Our target is the flagellar protein FliT from Marinomonas.

Here is its sequence: MFDMSHLTELSATLEQSVIEKDIEKIQLLCEENDRFILTIQPLENPVDNGKVKRFILLHQAATQLIRDVHAEMQKQLYQTNKTRKGVSKYKGVKNAE

And here is the starting antibody Fv, numbered sequentially along each chain: VH: QVQLQESGPGLVKPSETLSLTCTVSGFSIKYEDWHWVRQAPGKGLEWLGVITSNGNTNYNTPFTSRLTISVDTSKNQFSLKLSSVTAADTAVYYCARADVFYLAHWGQGTLVTVSS VL: EIVLTQSPDFQSVTPKEKVTITCRASQSVVDYLHWYQQKPDQSPKLLIKHASESMSGIPSRFSGSGSGTDFTLTINSLEAEDAATYYCQQSDSYPYTFGQGTKLEIK

Predicted starting complex, target first:
């Protein structure tokens, strides 16, 4: 069931996770929120619709971050299959926070 | 602690290119949105543009033909180039990192004077 | 582009008074409206994000309200150190824009 209080909590949690670059948490949140987004319908209150827009834009930014990180990991795994080393880059992203 | 520091020449001649670098320490430059903002002496803040985490840029309308923002991940730096400068480009230039929608982290600013 | 108009441009205020600064957007920015404080010779400092959400470490006398096109920054019981220029900024759409600023001075 769509609930503005729940949307606000999801937005705050996702925004903080993106700020912290917690890739595993972002990925879980994006997977769970994909279904929630399909249930979103236009609301009469312009402020509430704006908060929905904020959430959708944040979800899109988070999804793009995940795709970029996965693409970089795939490049490192390809190069590591020639040399055996790939784990340090993934840990470096988390530690750079 | 995220720290941002602008660097570059403090004096640039008219018609030349203003070039600044922002060095980021305590945080990786990858996966972030990096902004430039300037402030002419005694005036308000003016947003110049952003380079987003995927390398896309958005420039404020007056600067679209003159401004280039770029990233050097190997040096953990991002840069601003503003071509064909005039006295109107004299300002303090700030680099900043957005926490998604707002500019939460700012450099100290560096004054650039455009003069003969 | 979205124009942000602040009021007043300048205000001289007595310590401990309540100060209200307004920001009007030329079109709705929803809650993508943020407030910054800038003291002389310093970088801007983010005070309030998303219209009303105070940043960590900001004194409780600062509060923000509003949505859509009309926004307010309130300073309850002004302190001497609050003498600064205040800017609103929208991030609803590119280009990001700032208001022209409101300078507060202490009487």
């Amino acid at each position: 069931m769509f609930d503005m209080s729940h949307l606000t909590e999801l937005s705050a949690t996702l925004e903080q996770s993106v700020i912290e670059k917690d890739i595993e948490k972002i990925q879980l949140l994006c997977e769970e929120n994909d279904r929630f987004i399909l249930t979103i319908q236009p609301l009469e209150n312009p402020v509430d619709n704006g908060k929905v827009k904020r959430f959708i834009l944040l979800h899109q930014a988070a999804t793009q971050l995940i795709r970029d990180v996965h693409a970089e990991m795939q490049k490192q795994l390809y190069q590591t299959n020639k040399t055996r080393k790939g784990v340090s880059k993934y840990k470096g992203v988390k530690n750079a926070e | 602690q995220v720290q941002l520091q602008e660097s570059g020449p403090g004096l640039v001649k008219p018609s030349e290119t203003l070039s600044l670098t922002c060095t980021v320490s305590g945080f990786s430059i990858k996966y972030e949105d990096w902004h430039w903002v300037r402030q002419a002496p005694g005036k308000g803040l003016e947003w110049l543009g952003v380079i987003t985490s995927n390398g896309n840029t958005n420039y404020n309308t007056p600067f679209t033909s003159r401004l280039t923002i770029s990233v050097d991940t190997s040096k953990n730096q991002f840069s601003l180039k503003l071509s064909s400068v005039t006295a109107a480009d004299t300002a303090v230039y700030y680099c900043a990192r957005a926490d998604v929608f707002y500019l939460a982290h700012w450099g100290q600013g560096t004054l650039v004077t455009v003069s003969s | 582009e979205i124009v942000l108009t602040q009021s007043p441009d300048f205000q001289s205020v007595t310590p401990k008074e309540k100060v209200t600064i307004t920001c009007r957007a030329s079109q709705s920015v929803v809650d993508y409206l943020h407030w910054y404080q800038q003291k002389p010779d310093q970088s801007p400092k983010l005070l309030i994000k998303h219209a009303s959400e105070s940043m960590s470490g900001i004194p409780s006398r600062f509060s923000g309200s509003g949505s859509g096109t009309d926004f307010t920054l309130t300073i309850n019981s002004l302190e001497a150190e609050d003498a600064a220029t205040y800017y609103c900024q929208q991030s609803d759409s590119y280009p990001y824009t700032f208001g022209q600023g409101t300078k507060l001075e202490i009487k």

Every structure and every change in binding we discuss is predicted rather than measured.

## Design 1

We begin with heavy Ser28→Tyr + heavy Asp99→Met, and the design ranks lower than the start. The swaps enlarge a side chain in CDR-H1 and remove a negative charge from CDR-H3. Neither this antibody nor the starting one can be placed reliably on the target, so we have no contacts to explain the drop.

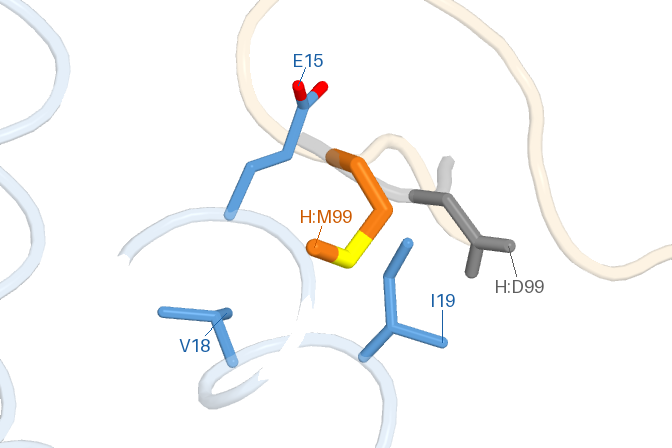
Heavy Asp99→Met, with the old side chain in gray, the new one in orange, and target Glu15, Val18 and Ile19 in blue. Throughout, dashed lines are the polar contacts of just the one model drawn; the discussion ignores those that don't recur across predictions.

## Design 2

Back at the start, we take heavy Val100→Trp + light Asp31→Leu. Computed binding goes down. CDR-H3 and CDR-L1 both gain hydrophobic surface, but the binding mode remains uncertain, and we cannot say which swap is responsible.

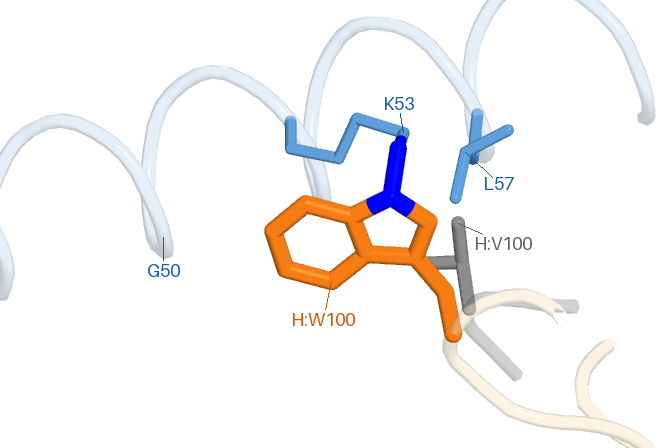
Heavy Val100→Trp with target Gly50, Lys53 and Leu57, the old binder laid onto the new pose.

## Design 3

What about heavy Asp99→Met alone? It is predicted to be deleterious. There is still no dependable structure to read, but this time the swap is isolated: in the starting antibody, this CDR-H3 position prefers aspartate to methionine. We stay with the start.

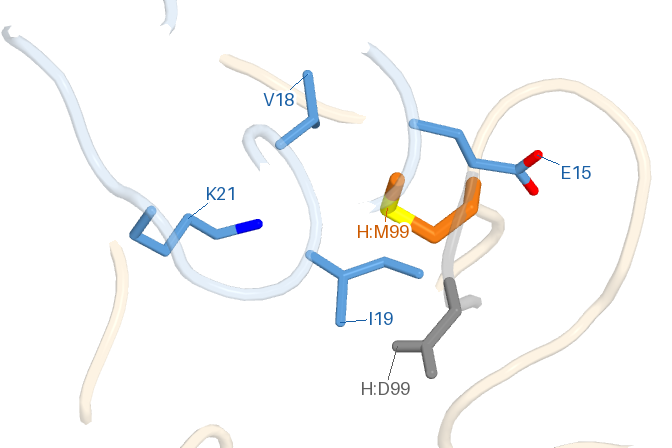
Heavy Asp99→Met with target Glu15, Val18, Ile19 and Lys21.

## Design 4

Next comes heavy Asn54→Arg, in CDR-H2, and computed binding goes up. We now have a pose we can interpret. The new arginine lies against target Gln64 and forms a salt bridge with target Asp68. Asparagine is short and neutral, so the gain plausibly comes from combining reach with positive charge. This becomes the best design so far.

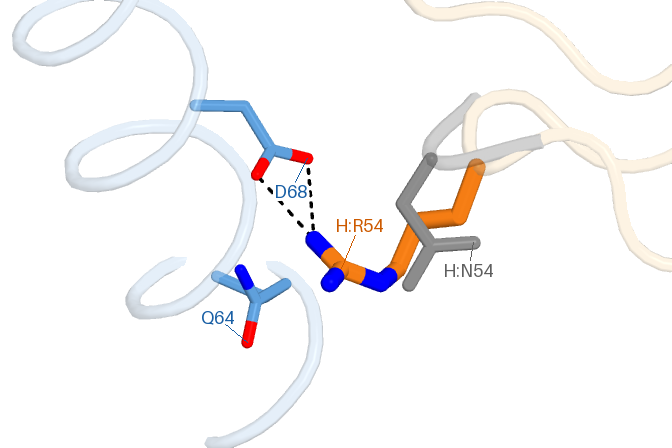
Heavy Asn54→Arg with target Gln64 and Asp68.

## Design 5

To that we add heavy Lys30→Ser + light Val30→Asp + light Tyr32→Phe, and the design ranks far higher.

Consider CDR-L1 first. Light Val30 rests against target Gly50; the aspartate keeps that contact and adds a salt bridge to target Lys53. Light Tyr32 leans on target Arg54, whereas phenylalanine spreads across target Lys53, Arg54 and Leu57. A nonpolar ring suits both a leucine and the hydrocarbon stems of those basic residues. Elsewhere, heavy Glu32, Val100 and Phe101 pick up contacts with target Lys21, Leu58 and Leu57, respectively.

There are losses too. Heavy Ser30 gives up the lysine's salt bridge to target Glu72, and light His50 loses its hydrogen bond to target Glu15. The gains seem to outweigh these, though no single swap can take the credit. All three carry forward.

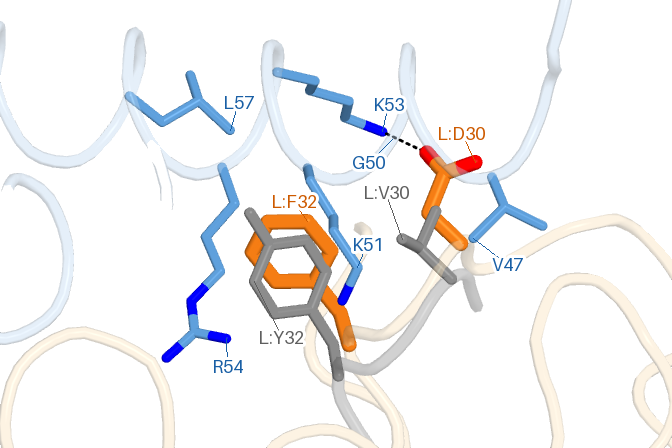
Light Val30→Asp + light Tyr32→Phe with target residues including Gly50, Lys53, Arg54 and Leu57.

## Design 6

Now take heavy Arg97→Ser + light Asp31→Gln + light Lys49→Tyr. The combination is predicted to be strongly deleterious. In the best design so far, heavy Arg97 only grazes target Ile19, but light Asp31 forms a salt bridge with target Arg54, and light Lys49, in the framework, pairs with target Glu15. After the swaps, the antibody no longer has a reliable placement. Removing those complementary charges is a likely cause, although the heavy swap may matter too.

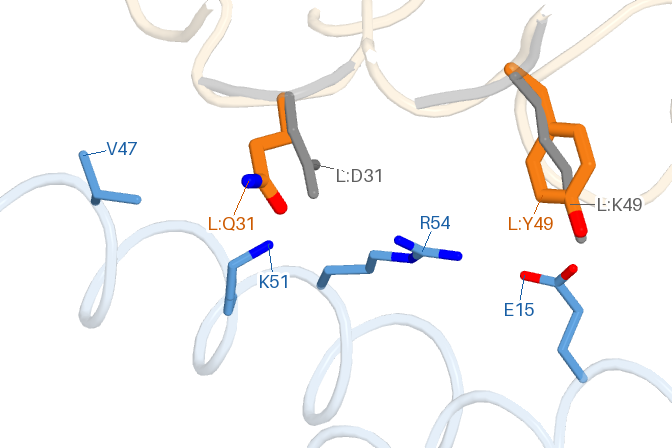
Light Lys49→Tyr + light Asp31→Gln with target Glu15, Val47, Lys51 and Arg54, the variant laid onto the earlier design's pose.

## Design 7

With heavy Arg97→Val + light Phe32→Met, computed binding goes down sharply. Methionine keeps the contact with target Arg54 but loses target Lys53 and Leu57, so a flexible chain seems a poor substitute for the flat ring. Heavy Val97 makes no consistent contact. Light His50 regains its hydrogen bond to target Glu15, while heavy Glu32 and Tyr102 lose their packing against target Lys21 and Glu15, respectively. Heavy Arg97 hardly meets the target and might instead support the shape of CDR-H3, but we cannot separate the two swaps.

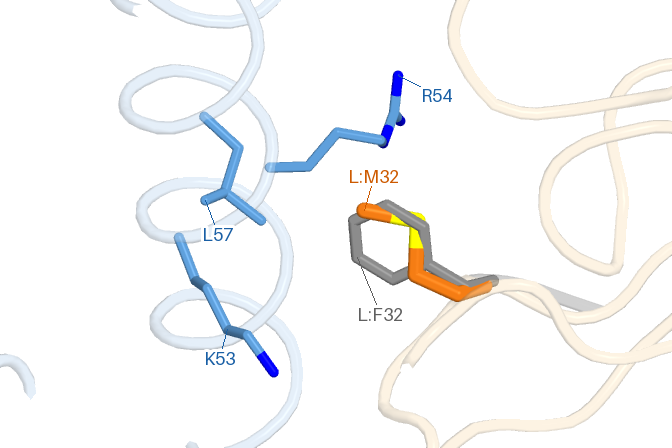
Light Phe32→Met with target Lys53, Arg54 and Leu57.

## Design 8

Here we have heavy Val100→Leu + heavy Phe101→Trp, a pair that is predicted to be beneficial. Leucine keeps the valine's contacts with target Val18 and Leu58 and extends to target Glu15. Tryptophan sits on target Leu57 and Leu58, just as phenylalanine does.

The larger CDR-H3 side chains probably fill this mostly hydrophobic patch more completely. That appears to offset some lost packing, including light Phe32 against target Lys53, and a close approach between light Glu53 and target Glu15, both negative. We keep both swaps in the best design so far.

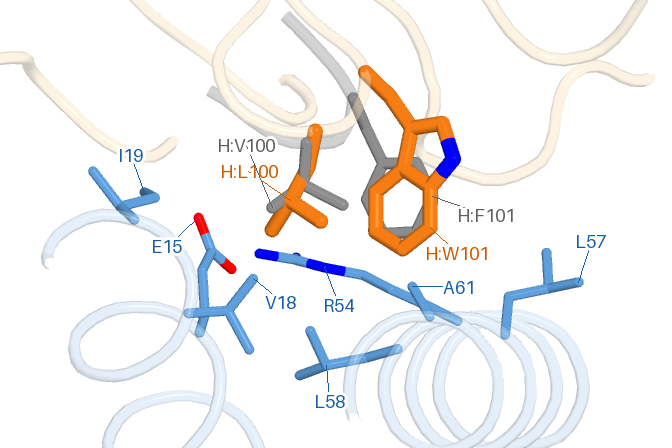
Heavy Val100→Leu + heavy Phe101→Trp with target residues including Glu15, Val18, Leu57 and Leu58.

## Design 9

We turn to heavy Tyr31→Lys + light Asp30→Pro, which ranks far lower. Heavy Tyr31, in CDR-H1, lies across target Leu65, Asp68 and Val69, while the lysine merely brushes target Lys21. On the light chain, proline loses the salt bridge to target Lys53 and scarcely reaches target Gly50. The antibody also shifts on the target. Light Asp31 gains packing against target Arg54, apparently too little to make up for losses on both chains.

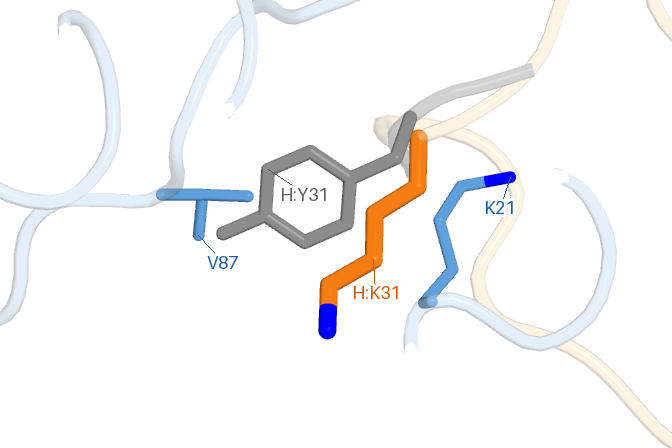
Heavy Tyr31→Lys with target Lys21 and Val87, the old binder laid onto the new pose.

## Design 10

For heavy Trp101→Phe + light Asp30→Gly, computed binding goes down. Phenylalanine still meets target Leu57 and Leu58, though with a smaller ring. Glycine gives up both the contact with target Gly50 and the salt bridge to target Lys53. Either swap could explain the decline, which comes despite added packing between heavy Arg54 and target Asp68.

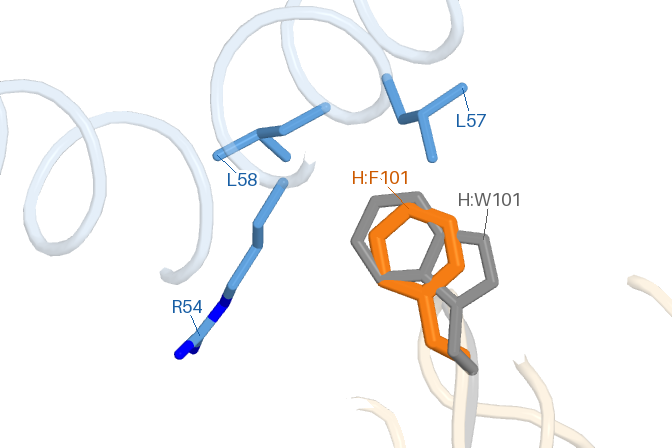
Heavy Trp101→Phe with target Arg54, Leu57 and Leu58.

## Design 11

Next is heavy Glu32→Met + light Lys49→Leu, and this is predicted to be strongly deleterious. Heavy position 32 trades its salt bridge with target Lys21 for packing against target Val18 and Ile19. Light position 49 goes from a salt bridge with target Glu15 to a glancing contact.

The neighbors feel it as well. Heavy Tyr31 gains a hydrogen bond to the backbone of target Val18 but leaves target Asp68 and Val69, and heavy Leu100 leaves target Leu58. New hydrophobic contact does not seem to repay the lost charge pairs and disturbed packing.

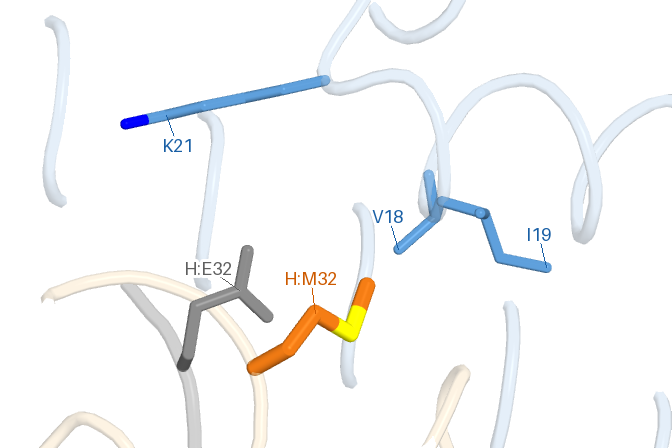
Heavy Glu32→Met with target Val18, Ile19 and Lys21.

## Design 12

How does heavy Tyr31→Lys fare by itself? It ranks lower. Again, the ring's contacts with target Leu65, Asp68 and Val69 give way to a faint touch on target Lys21, which shares the lysine's charge. So the tyrosine matters in its own right. The drop is smaller than in design 9, suggesting that the proline there carries a cost too.

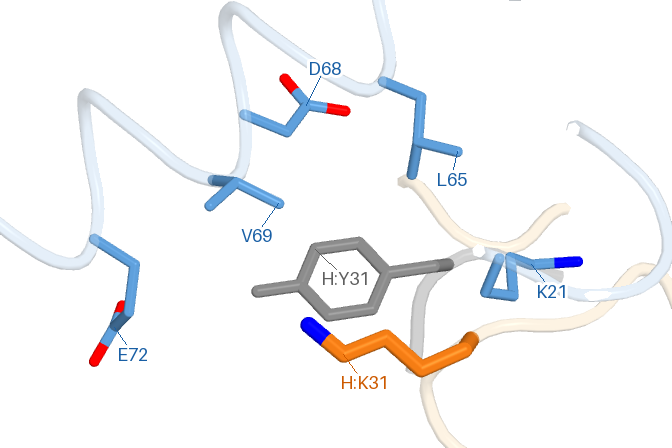
Heavy Tyr31→Lys with target Lys21, Leu65, Asp68, Val69 and Glu72.

## Design 13

Now we combine heavy Glu32→Arg + heavy Arg54→Lys + heavy Asp99→Asn, and computed binding goes down steeply. Heavy Arg32 hydrogen-bonds to the backbone of target Val18 and Ile19, but the salt bridge to target Lys21 is gone. Heavy Lys54 stays positive yet only skims target Gln64 and Asp68, which hints that arginine's reach and shape matter. Heavy Asn99 loosens the contact with target Ile19.

Meanwhile heavy Phe27 meets target Lys21, and heavy Tyr31 comes off target Leu65, Asp68 and Val69. With so much changing, we cannot assign the loss to one swap.

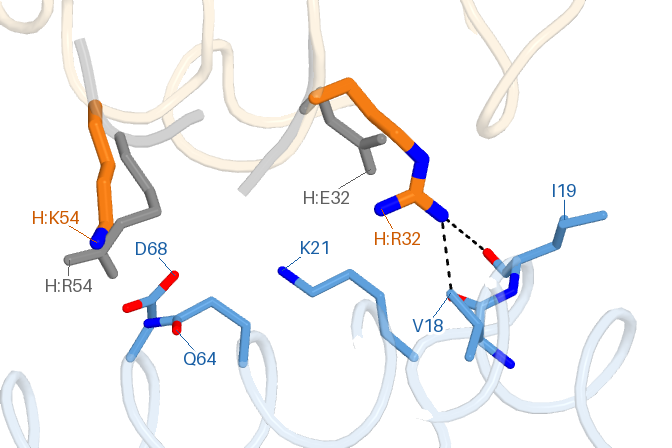
Heavy Glu32→Arg + heavy Arg54→Lys with target Val18, Ile19, Lys21, Gln64 and Asp68.

## Design 14

Over in CDR-L2, light His50→Tyr is predicted to be neutral. Histidine rests against target Arg54; tyrosine does the same and adds packing and a hydrogen bond with target Glu15. Light Asp31 also gains packing against target Arg54, and light Glu53 no longer crowds target Glu15. All of that looks favorable, so the contacts do not explain why the rank stays about the same. The histidine stays.

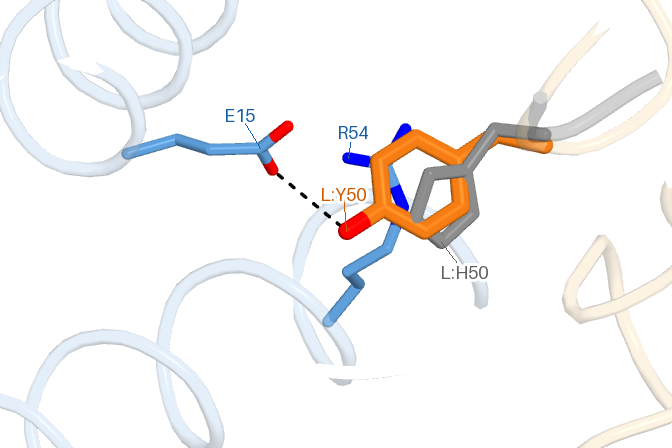
Light His50→Tyr with target Glu15 and Arg54.

## Design 15

With heavy Tyr31→Val, the design ranks lower. Valine settles against target Lys21 and gives up the tyrosine's contacts with target Leu65, Asp68 and Val69. Taken with the lysine result, this suggests that the patch needs a broad ring, which neither a small hydrophobic group nor a long charged chain supplies.

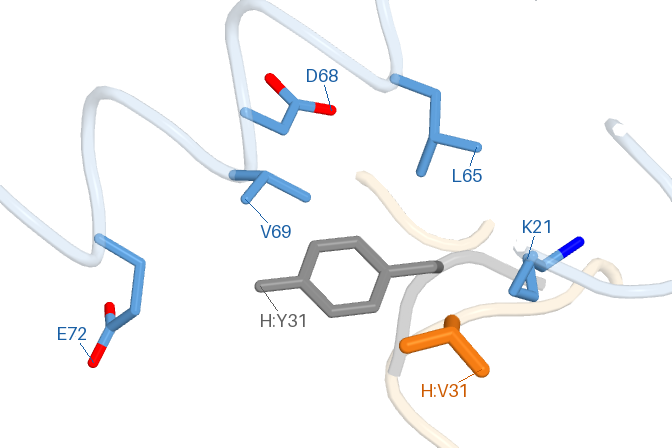
Heavy Tyr31→Val with target Lys21, Leu65, Asp68, Val69 and Glu72.

## What this target wants

The best overall is design 8, which ranks far higher than the start and has a confidently predicted interface. It carries heavy Lys30→Ser + heavy Asn54→Arg + heavy Val100→Leu + heavy Phe101→Trp + light Val30→Asp + light Tyr32→Phe.

Here is its sequence: VH: QVQLQESGPGLVKPSETLSLTCTVSGFSISYEDWHWVRQAPGKGLEWLGVITSRGNTNYNTPFTSRLTISVDTSKNQFSLKLSSVTAADTAVYYCARADLWYLAHWGQGTLVTVSS VL: EIVLTQSPDFQSVTPKEKVTITCRASQSVDDFLHWYQQKPDQSPKLLIKHASESMSGIPSRFSGSGSGTDFTLTINSLEAEDAATYYCQQSDSYPYTFGQGTKLEIK

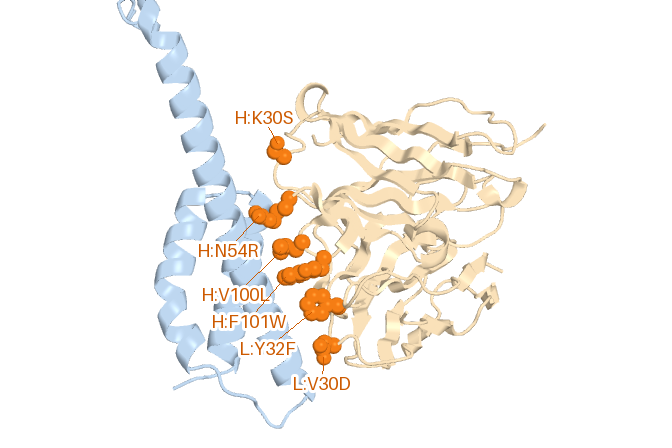
The whole final complex, with the target in pale blue, the binder in pale orange, and side chains that differ from the start as orange spheres.

So what do the predictions favor? First, large nonpolar surfaces against the target's helices. Heavy Leu100 and Trp101 together cover target Val18, Leu57 and Leu58. Light Phe32 lays a ring on target Arg54 and Leu57, and heavy Tyr31 does so on target Leu65, Asp68 and Val69.

Second, they favor matched charges around that packing: heavy Arg54 for target Asp68, heavy Glu32 for target Lys21, and light Lys49 for target Glu15. Acidic light-chain residues answer the target's basic patch, with light Asp30 and Asp92 meeting target Lys53, and light Asp31 and Glu53 meeting target Arg54.

Single swaps support heavy Tyr31, heavy Arg54 and, in the starting antibody, heavy Asp99; the rest we infer from combined swaps and modelled contacts. On that evidence, the predictions favor designs that avoid removing these aromatic rings, neutralizing or reversing these paired charges, or trading them for extra hydrophobic contact.